User: The only tryptophan in this target, a DUF1905 domain-containing protein from unclassified Modestobacter, sits on a strand at the site where a nanobody is modelled.

The target sequence is: MTTTSQPVDAAFSCVIAKDGAFPTYLELPGSAEVLGTRRAVRVAGTLDGHPFAATLMPSGRGPHWLPLKKALCAQIGKSEAGAPVQVHLAERAG

The starting nanobody is: DVQLQASGGGSVQAGGSLRLSCVASQNISETDTMGWYRQVPGSQRERVALIFLELTMYAGSVEGRFTISRDNAKNSIYLQMNNLKPEDSAVYYCRADGEDAYWGQGTQVTVSS

Here is the predicted structure of the unmutated complex.
Amino acid sequence: MTTTSQPVDAAFSCVIAKDGAFPTYLELPGSAEVLGTRRAVRVAGTLDGHPFAATLMPSGRGPHWLPLKKALCAQIGKSEAGAPVQVHLAERAG
Amino acid sequence: DVQLQASGGGSVQAGGSLRLSCVASQNISETDTMGWYRQVPGSQRERVALIFLELTMYAGSVEGRFTISRDNAKNSIYLQMNNLKPEDSAVYYCRADGEDAYWGQGTQVTVSS
């Protein structure tokens, strides 16, 4: 019997990226290797210690992207390109 | 394996419009990232637009003029290109990103002044 949620203990040091009218996002270096896939993965964890859940986006460059919607930016108090964000992934849906 | 077929290119005068289409094989996941890229000879391909679930993203140079859309039932994405400029002339490629990345063959867009 396979569980629908699996523990992950992965940390990423990211910076907020923004390009024109694109929503802000984080690029998670090495995430494909940590998660064992380049496909979209549902995850839960923290951003600068604030709880979040989201679906990681395949980026076409190997690492996943985490889109930062307005609500997430408000929770972490950051929205400017270049701002550092510490990401911890605690769980993944499988 | 995934095959992508891009179409809809052509020649138009500046200010004109074109609609590009990209049809994927039935093997593409609905949660893959789909996108349009373009390339001018002698340069690397540059990202033009991406779509992931309900999220769309655009290069600053095309913001407000181009619209990407997706029809999951037809395994297709589209690029509506309005108010075209000579700088938009390029070969346009569609791309799918999931476990693997796939490129379509290009379709030429030529915008004359």

How do they meet?

Advisor: All structures here are predictions, and every effect on binding is computed from them rather than measured. Numbering runs sequentially along each chain, without an antibody scheme.

That tryptophan, target W65, lies against L50 and M57 of the binder's CDR2. Binder F52 covers target A40, T55, M57 and P58, while framework R47 forms a salt bridge with target D19. In CDR3, E99 reaches the target loop from T37 to R39.

User: What do D32Y and T33I do in CDR1?

Advisor: This mutant is predicted to bind far more weakly, with no reliable placement on the target. Binder D32 has no steady contact, but T33 rests on target M57 and P58 and hydrogen-bonds to the P58 backbone. Isoleucine lacks threonine's hydroxyl, which may matter, though the tyrosine could also be responsible.

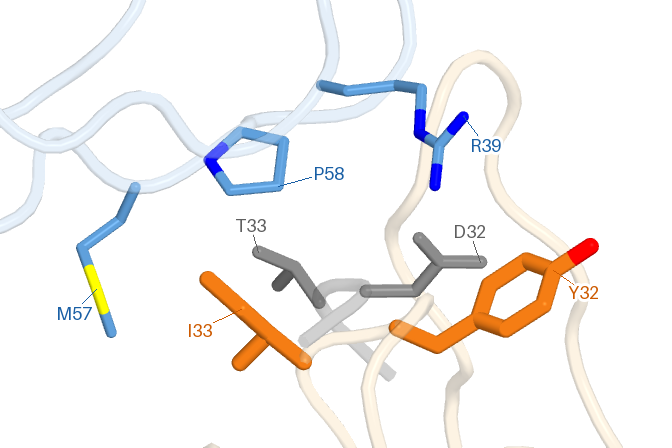
D32Y and T33I near target R39, M57 and P58, with old side chains gray, new ones orange and target residues blue. These views use one predicted model apiece and draw its polar contacts as dashes; the text goes by what most predictions agree on, which may be fewer bonds.

User: And D97G in CDR3?

Advisor: It is predicted to weaken binding greatly. Binder D97 lies against target G60, and with glycine the complex has no dependable pose. Removing the side chain probably costs packing and makes CDR3 more flexible.

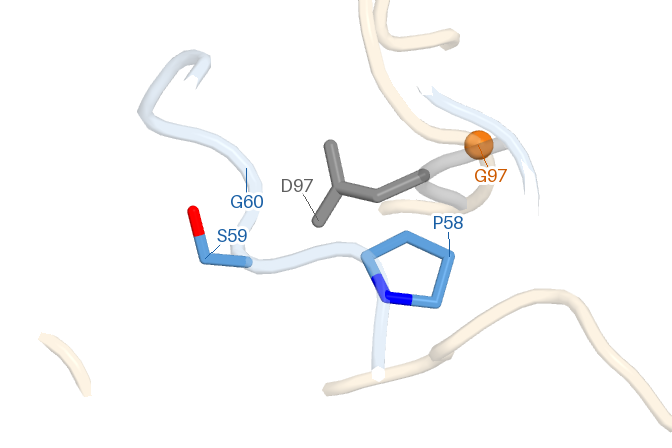
D97G, overlaid on the parent's pose, near target P58, S59 and G60.

User: What about G98N next door?

Advisor: Tighter binding is predicted, so this becomes the parent sequence. The glycine only grazes target R38, R39 and P58, whereas asparagine settles against R39. Binder R47 gains contact with target W65 and binder L50 with target F22, while binder R95 shifts its hydrogen bond from the backbone of target G60 to that of S59. The new side chain may both fill space and steady the loop.

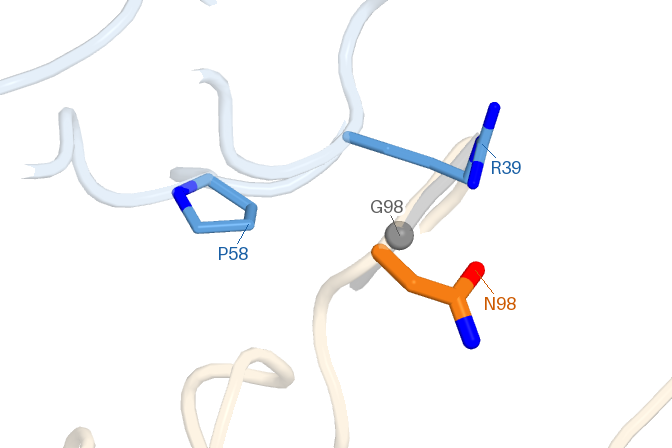
G98N beside target R39 and P58.

User: How does D100Y fare?

Advisor: Predicted binding is about unchanged, and the parent sequence stays. Binder D100 loses its salt bridge with target R61, and the tyrosine merely brushes target R38 and G60. New contacts, including a backbone hydrogen bond between binder A101 and target G60, may compensate.

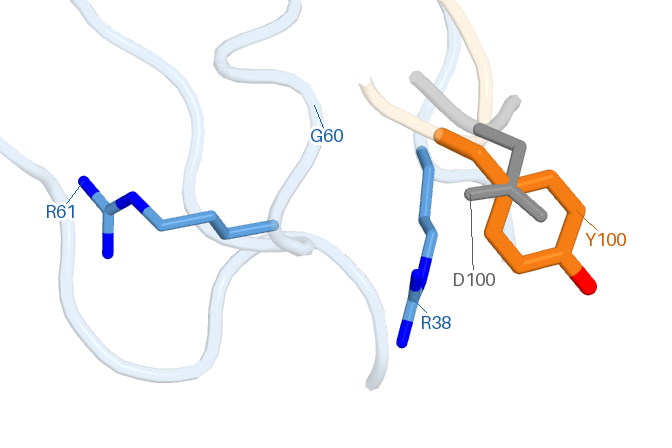
D100Y with target R38, G60 and R61.

User: What happens with M57F and A59L in CDR2?

Advisor: Together they are predicted to strengthen binding, and both join the parent sequence. Binder M57 touches target F22, P23 and M57, and phenylalanine keeps the latter two. Position 59 stays marginal, skimming target G20 instead of A21 and F22. A rigid ring may suit this nonpolar patch, but the contacts do not explain the gain or assign it to either substitution.

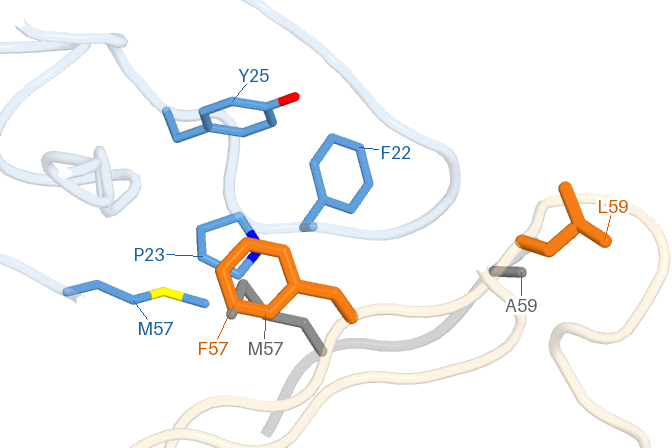
M57F and A59L near target F22, P23, Y25 and M57.

User: What about L50W with E99L?

Advisor: The pair is predicted to weaken binding severely, leaving no trustworthy pose. Binder L50 only skims target M57 and W65, yet may lack room for tryptophan. Binder E99 hydrogen-bonds to target T37 and R38, and leucine removes a negative charge from beside R38 and R39. Either could be the cause.

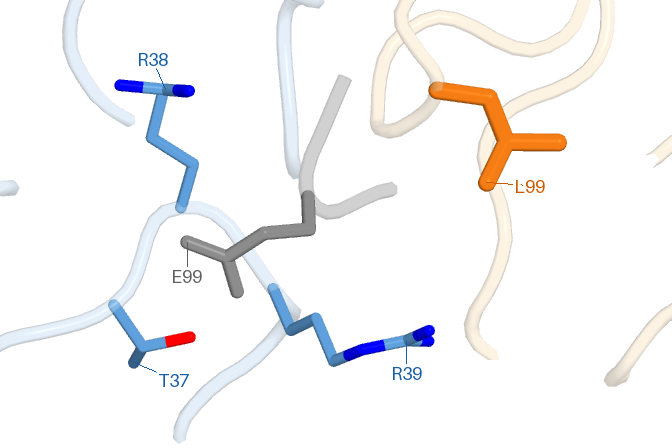
E99L, overlaid on the parent's pose, near target T37, R38 and R39.

User: And L53R with D100E?

Advisor: This mutant is predicted to bind more weakly. In CDR2, binder position 53 trades packing on target T55 for a hydrogen bond to it. Binder E100 keeps the salt bridge to target R61 and adds one to R38. These contacts look favorable and do not account for the loss.

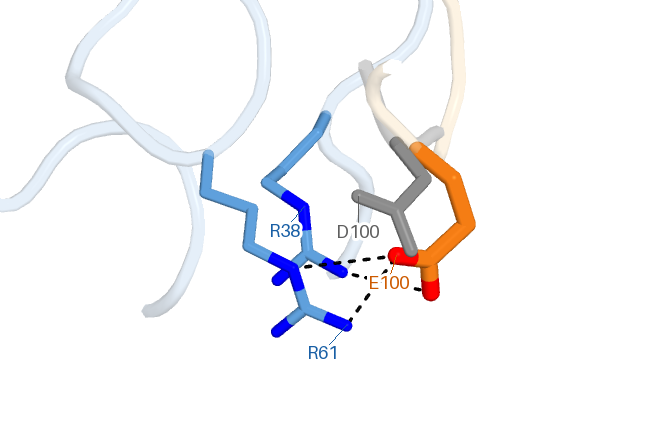
D100E with target R38 and R61.

User: How about F57I and E99K?

Advisor: Much weaker binding is predicted. Binder I57 touches target F22 and P23 but leaves target M57. Binder K99 keeps a backbone hydrogen bond to target R38 but loses T37 and R39. A positive charge beside arginines is plausibly unfavorable, though the missing ring may contribute too.

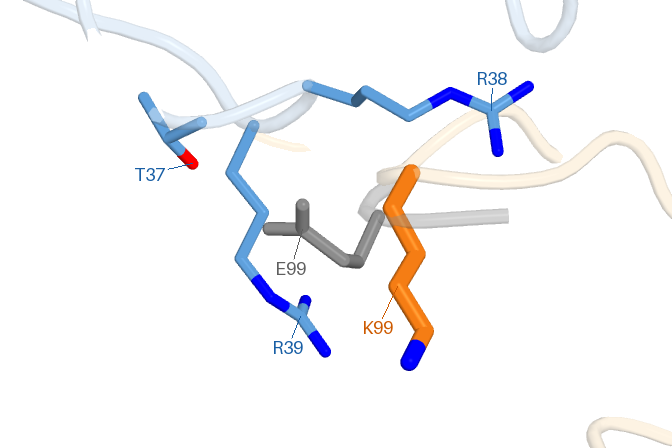
E99K beside target T37, R38 and R39.

User: What do L50I and L55P do?

Advisor: They are predicted to weaken binding sharply. Binder I50 finds target F22, but proline at binder position 55 gives up leucine's contacts with target P67 and K69. Proline also restricts the backbone and may distort CDR2, although its effect is not isolated.

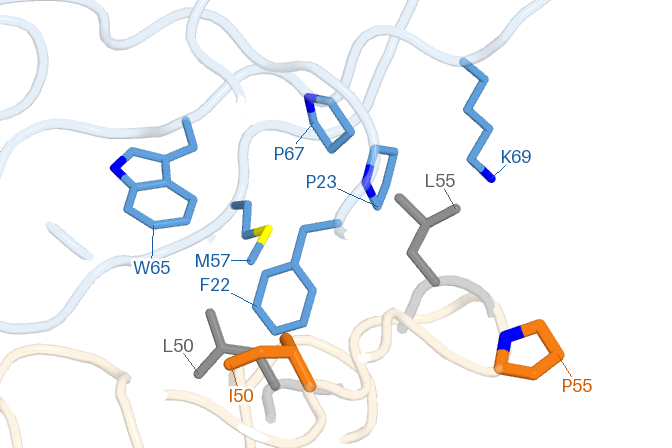
L50I and L55P among target F22, P23, M57, W65, P67 and K69.

User: And D97H with D100W?

Advisor: The mutant is predicted to bind much more weakly. Binder H97 hydrogen-bonds to the backbone of target S59 and reaches W65, but leaves P58 and G60. Binder W100 loses the salt bridge to target R61. Since tyrosine tolerates that loss, a better clue may be that binder T31 and L53 come away from target A40 and T55, suggesting a disturbed fit.

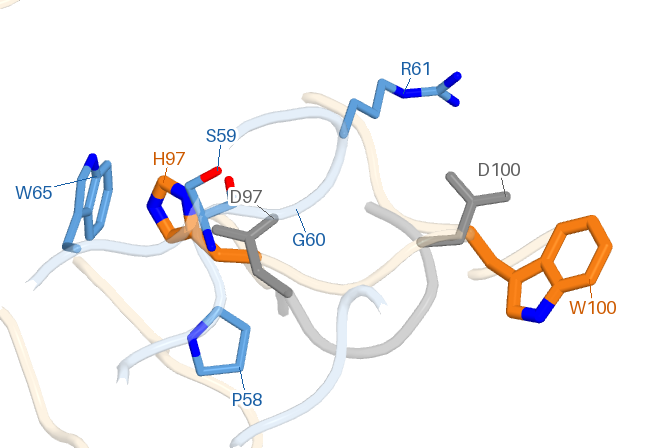
D97H and D100W near target P58, S59, G60, R61 and W65.

User: What about L55D and D97L?

Advisor: These are predicted to strengthen binding, and both carry forward into the parent sequence. Binder D55 replaces packing on target P67 and K69 with a salt bridge to K69. Binder L97 keeps target S59 and G60 and exchanges P58 for W65. An acid facing lysine and a leucine facing tryptophan both make chemical sense, but their shares of the gain are unknown.

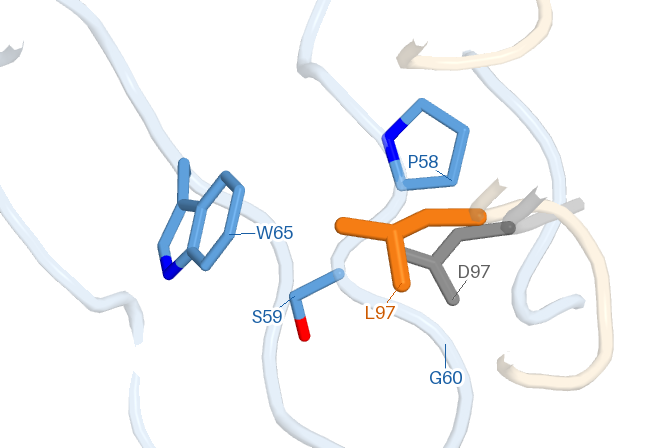
D97L with target P58, S59, G60 and W65.

User: How does L50W do alongside D100W?

Advisor: Binding is predicted to weaken drastically, and no convincing pose emerges. In the parent sequence, binder L50 rests on target F22 and binder D100 pairs with target R61. Each tryptophan has appeared with another partner and a similar outcome, so excess bulk at either position is plausible.

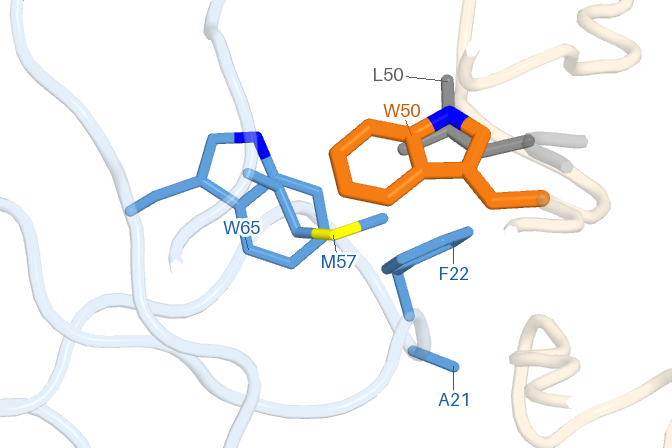
L50W near target A21, F22, M57 and W65.

User: And F52P with L97I?

Advisor: The prediction is far weaker binding. Binder F52 spans target A40 and T55 through P58, while proline reaches only T55 and M57. Binder I97 moves from target S59, G60 and W65 to P58. The nanobody shifts, and its T33 loses the hydrogen bond to target P58. Either the lost ring or isoleucine's different branching could unseat it.

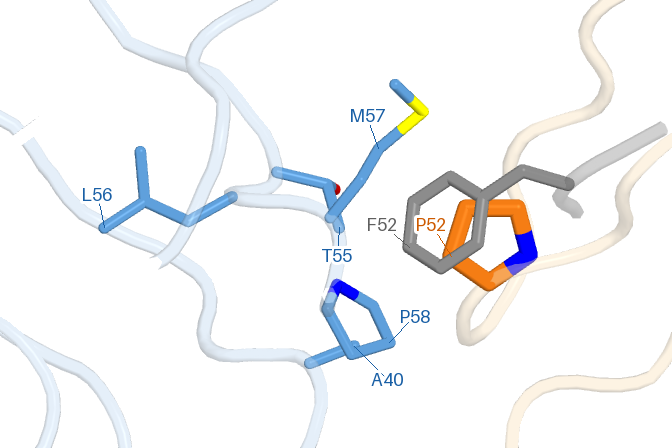
F52P with target A40, T55, L56, M57 and P58.

User: What about Y58L and L97Y?

Advisor: They are predicted to leave binding much the same, so the parent sequence is kept. Binder position 58 hardly meets the target either way. Binder Y97 loses target G60 but retains S59 and W65, suggesting that a ring can stand in for leucine here.

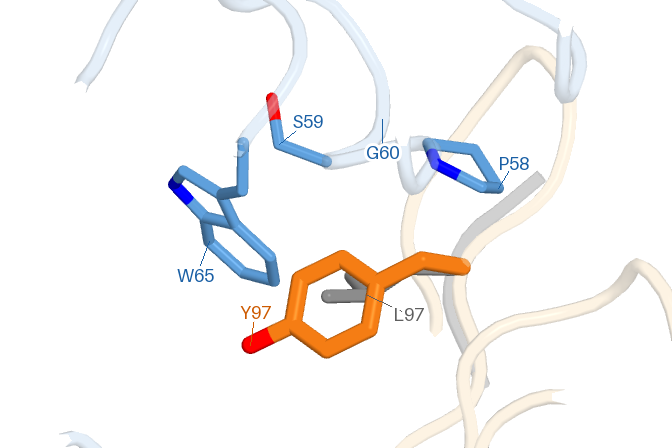
L97Y beside target P58, S59, G60 and W65.

User: How do F52W and L59F fare?

Advisor: This mutant is predicted to bind far more weakly. Binder W52 keeps target A40, T55 and M57 but loses L56 and P58. Binder F59 leaves target G20 for D19, P23 and W65. The pose moves, and binder T33 and R47 lose hydrogen bonds to the target backbone. The larger rings may be pushing the nanobody out of place.

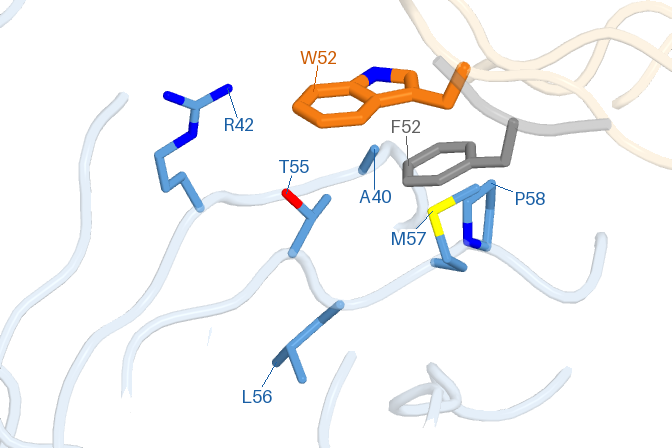
F52W among target A40, R42, T55, L56, M57 and P58.

User: And F57H with Y58E?

Advisor: They are predicted to weaken binding markedly. Binder H57 retains target F22, M57 and P67 but loses A21, and binder E58 makes only glancing contact. Binder R47 also loses its hydrogen bond to the backbone of target D19. Added polarity may suit this largely nonpolar patch poorly.

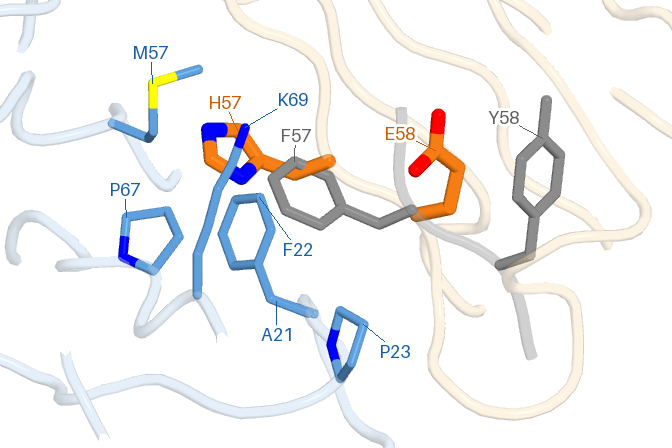
F57H and Y58E near target A21, F22, P23, M57, P67 and K69.

User: What does L59W do alone?

Advisor: It is predicted to weaken binding greatly. Like phenylalanine at this binder position, tryptophan leaves target G20 and reaches P23 and W65. Binder R47 loses hydrogen bonds to the backbones of target D19 and A21, and binder T31 leaves target A40. A large ring here seems to win its contacts by displacing others.

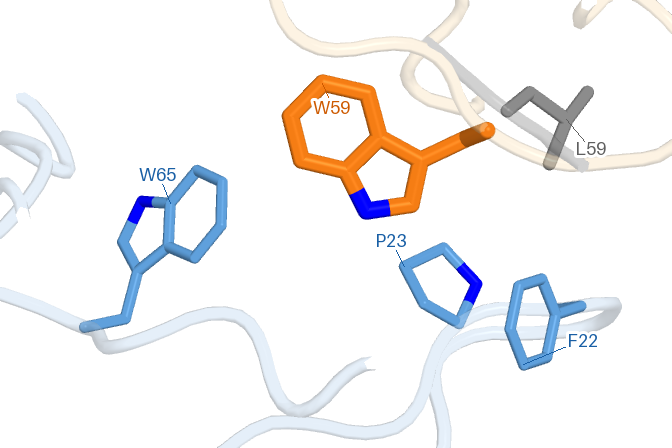
L59W with target F22, P23 and W65, the earlier binder overlaid on the mutant's pose.

User: What about L50F and E99W?

Advisor: Far weaker binding is predicted, without a reliable pose. A ring replaces binder L50 against target F22, and tryptophan removes the charge that lets binder E99 form a salt bridge with target R39. Crowding and lost charge pairing are both possible causes.

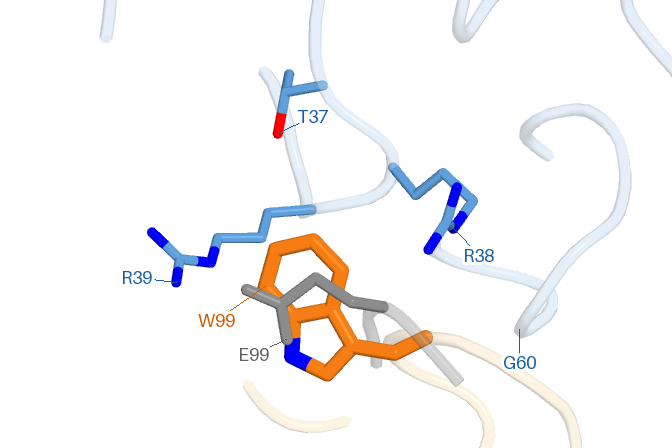
E99W, overlaid on the parent's pose, near target T37, R38, R39 and G60.

User: And F52V with L97I?

Advisor: The mutant is predicted to bind much more weakly. Like proline, binder V52 reaches only target T55 and M57. Binder I97 touches target P58 and S59 but misses G60 and W65, and binder T33 again loses its hydrogen bond to target P58. Valine may be too small, but L97I accompanies both it and proline, so the effects cannot be separated.

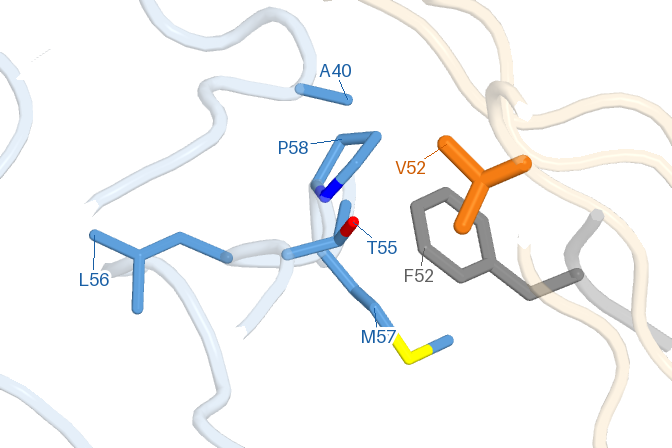
F52V with target A40, T55, L56, M57 and P58.

User: Which design comes out best?

Advisor: The one carrying L55D, M57F, A59L, D97L and G98N. It has a confidently modelled interface and is predicted to bind far more tightly than the starting nanobody.

Its sequence is: DVQLQASGGGSVQAGGSLRLSCVASQNISETDTMGWYRQVPGSQRERVALIFLEDTFYLGSVEGRFTISRDNAKNSIYLQMNNLKPEDSAVYYCRALNEDAYWGQGTQVTVSS

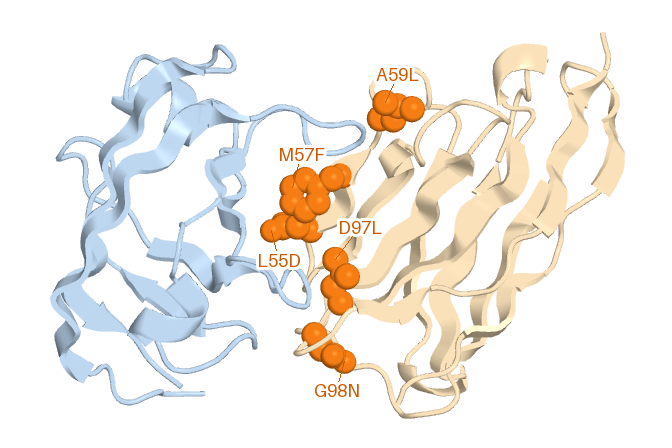
The whole final complex, with the target pale blue, the binder pale orange and side chains that differ from the start as orange spheres.

User: So what does this target want from a binder?

Advisor: The predictions favor nonpolar packing around target M57, F22 and W65, with complementary charges at the edges. On the binder, that means phenylalanines at 52 and 57, leucine at 50, and leucine or perhaps tyrosine at 97. Binder T33 and R47 hold the target backbone, and asparagine is favored over glycine at 98.

Binder R47 pairs with target D19, while binder D55, E99 and D100 face target K69, R39 and R61, respectively. The acid at 100 looks dispensable, as tyrosine does about as well.

The clearest things to avoid are glycine at binder position 97 and tryptophan at 59, each predicted to weaken binding greatly on its own. Paired substitutions also argue, less decisively, against rings at 50, proline at 55, and replacing T33, F52, F57 or E99. Throughout, a new contact seems worthwhile only if the rest of the nanobody stays seated.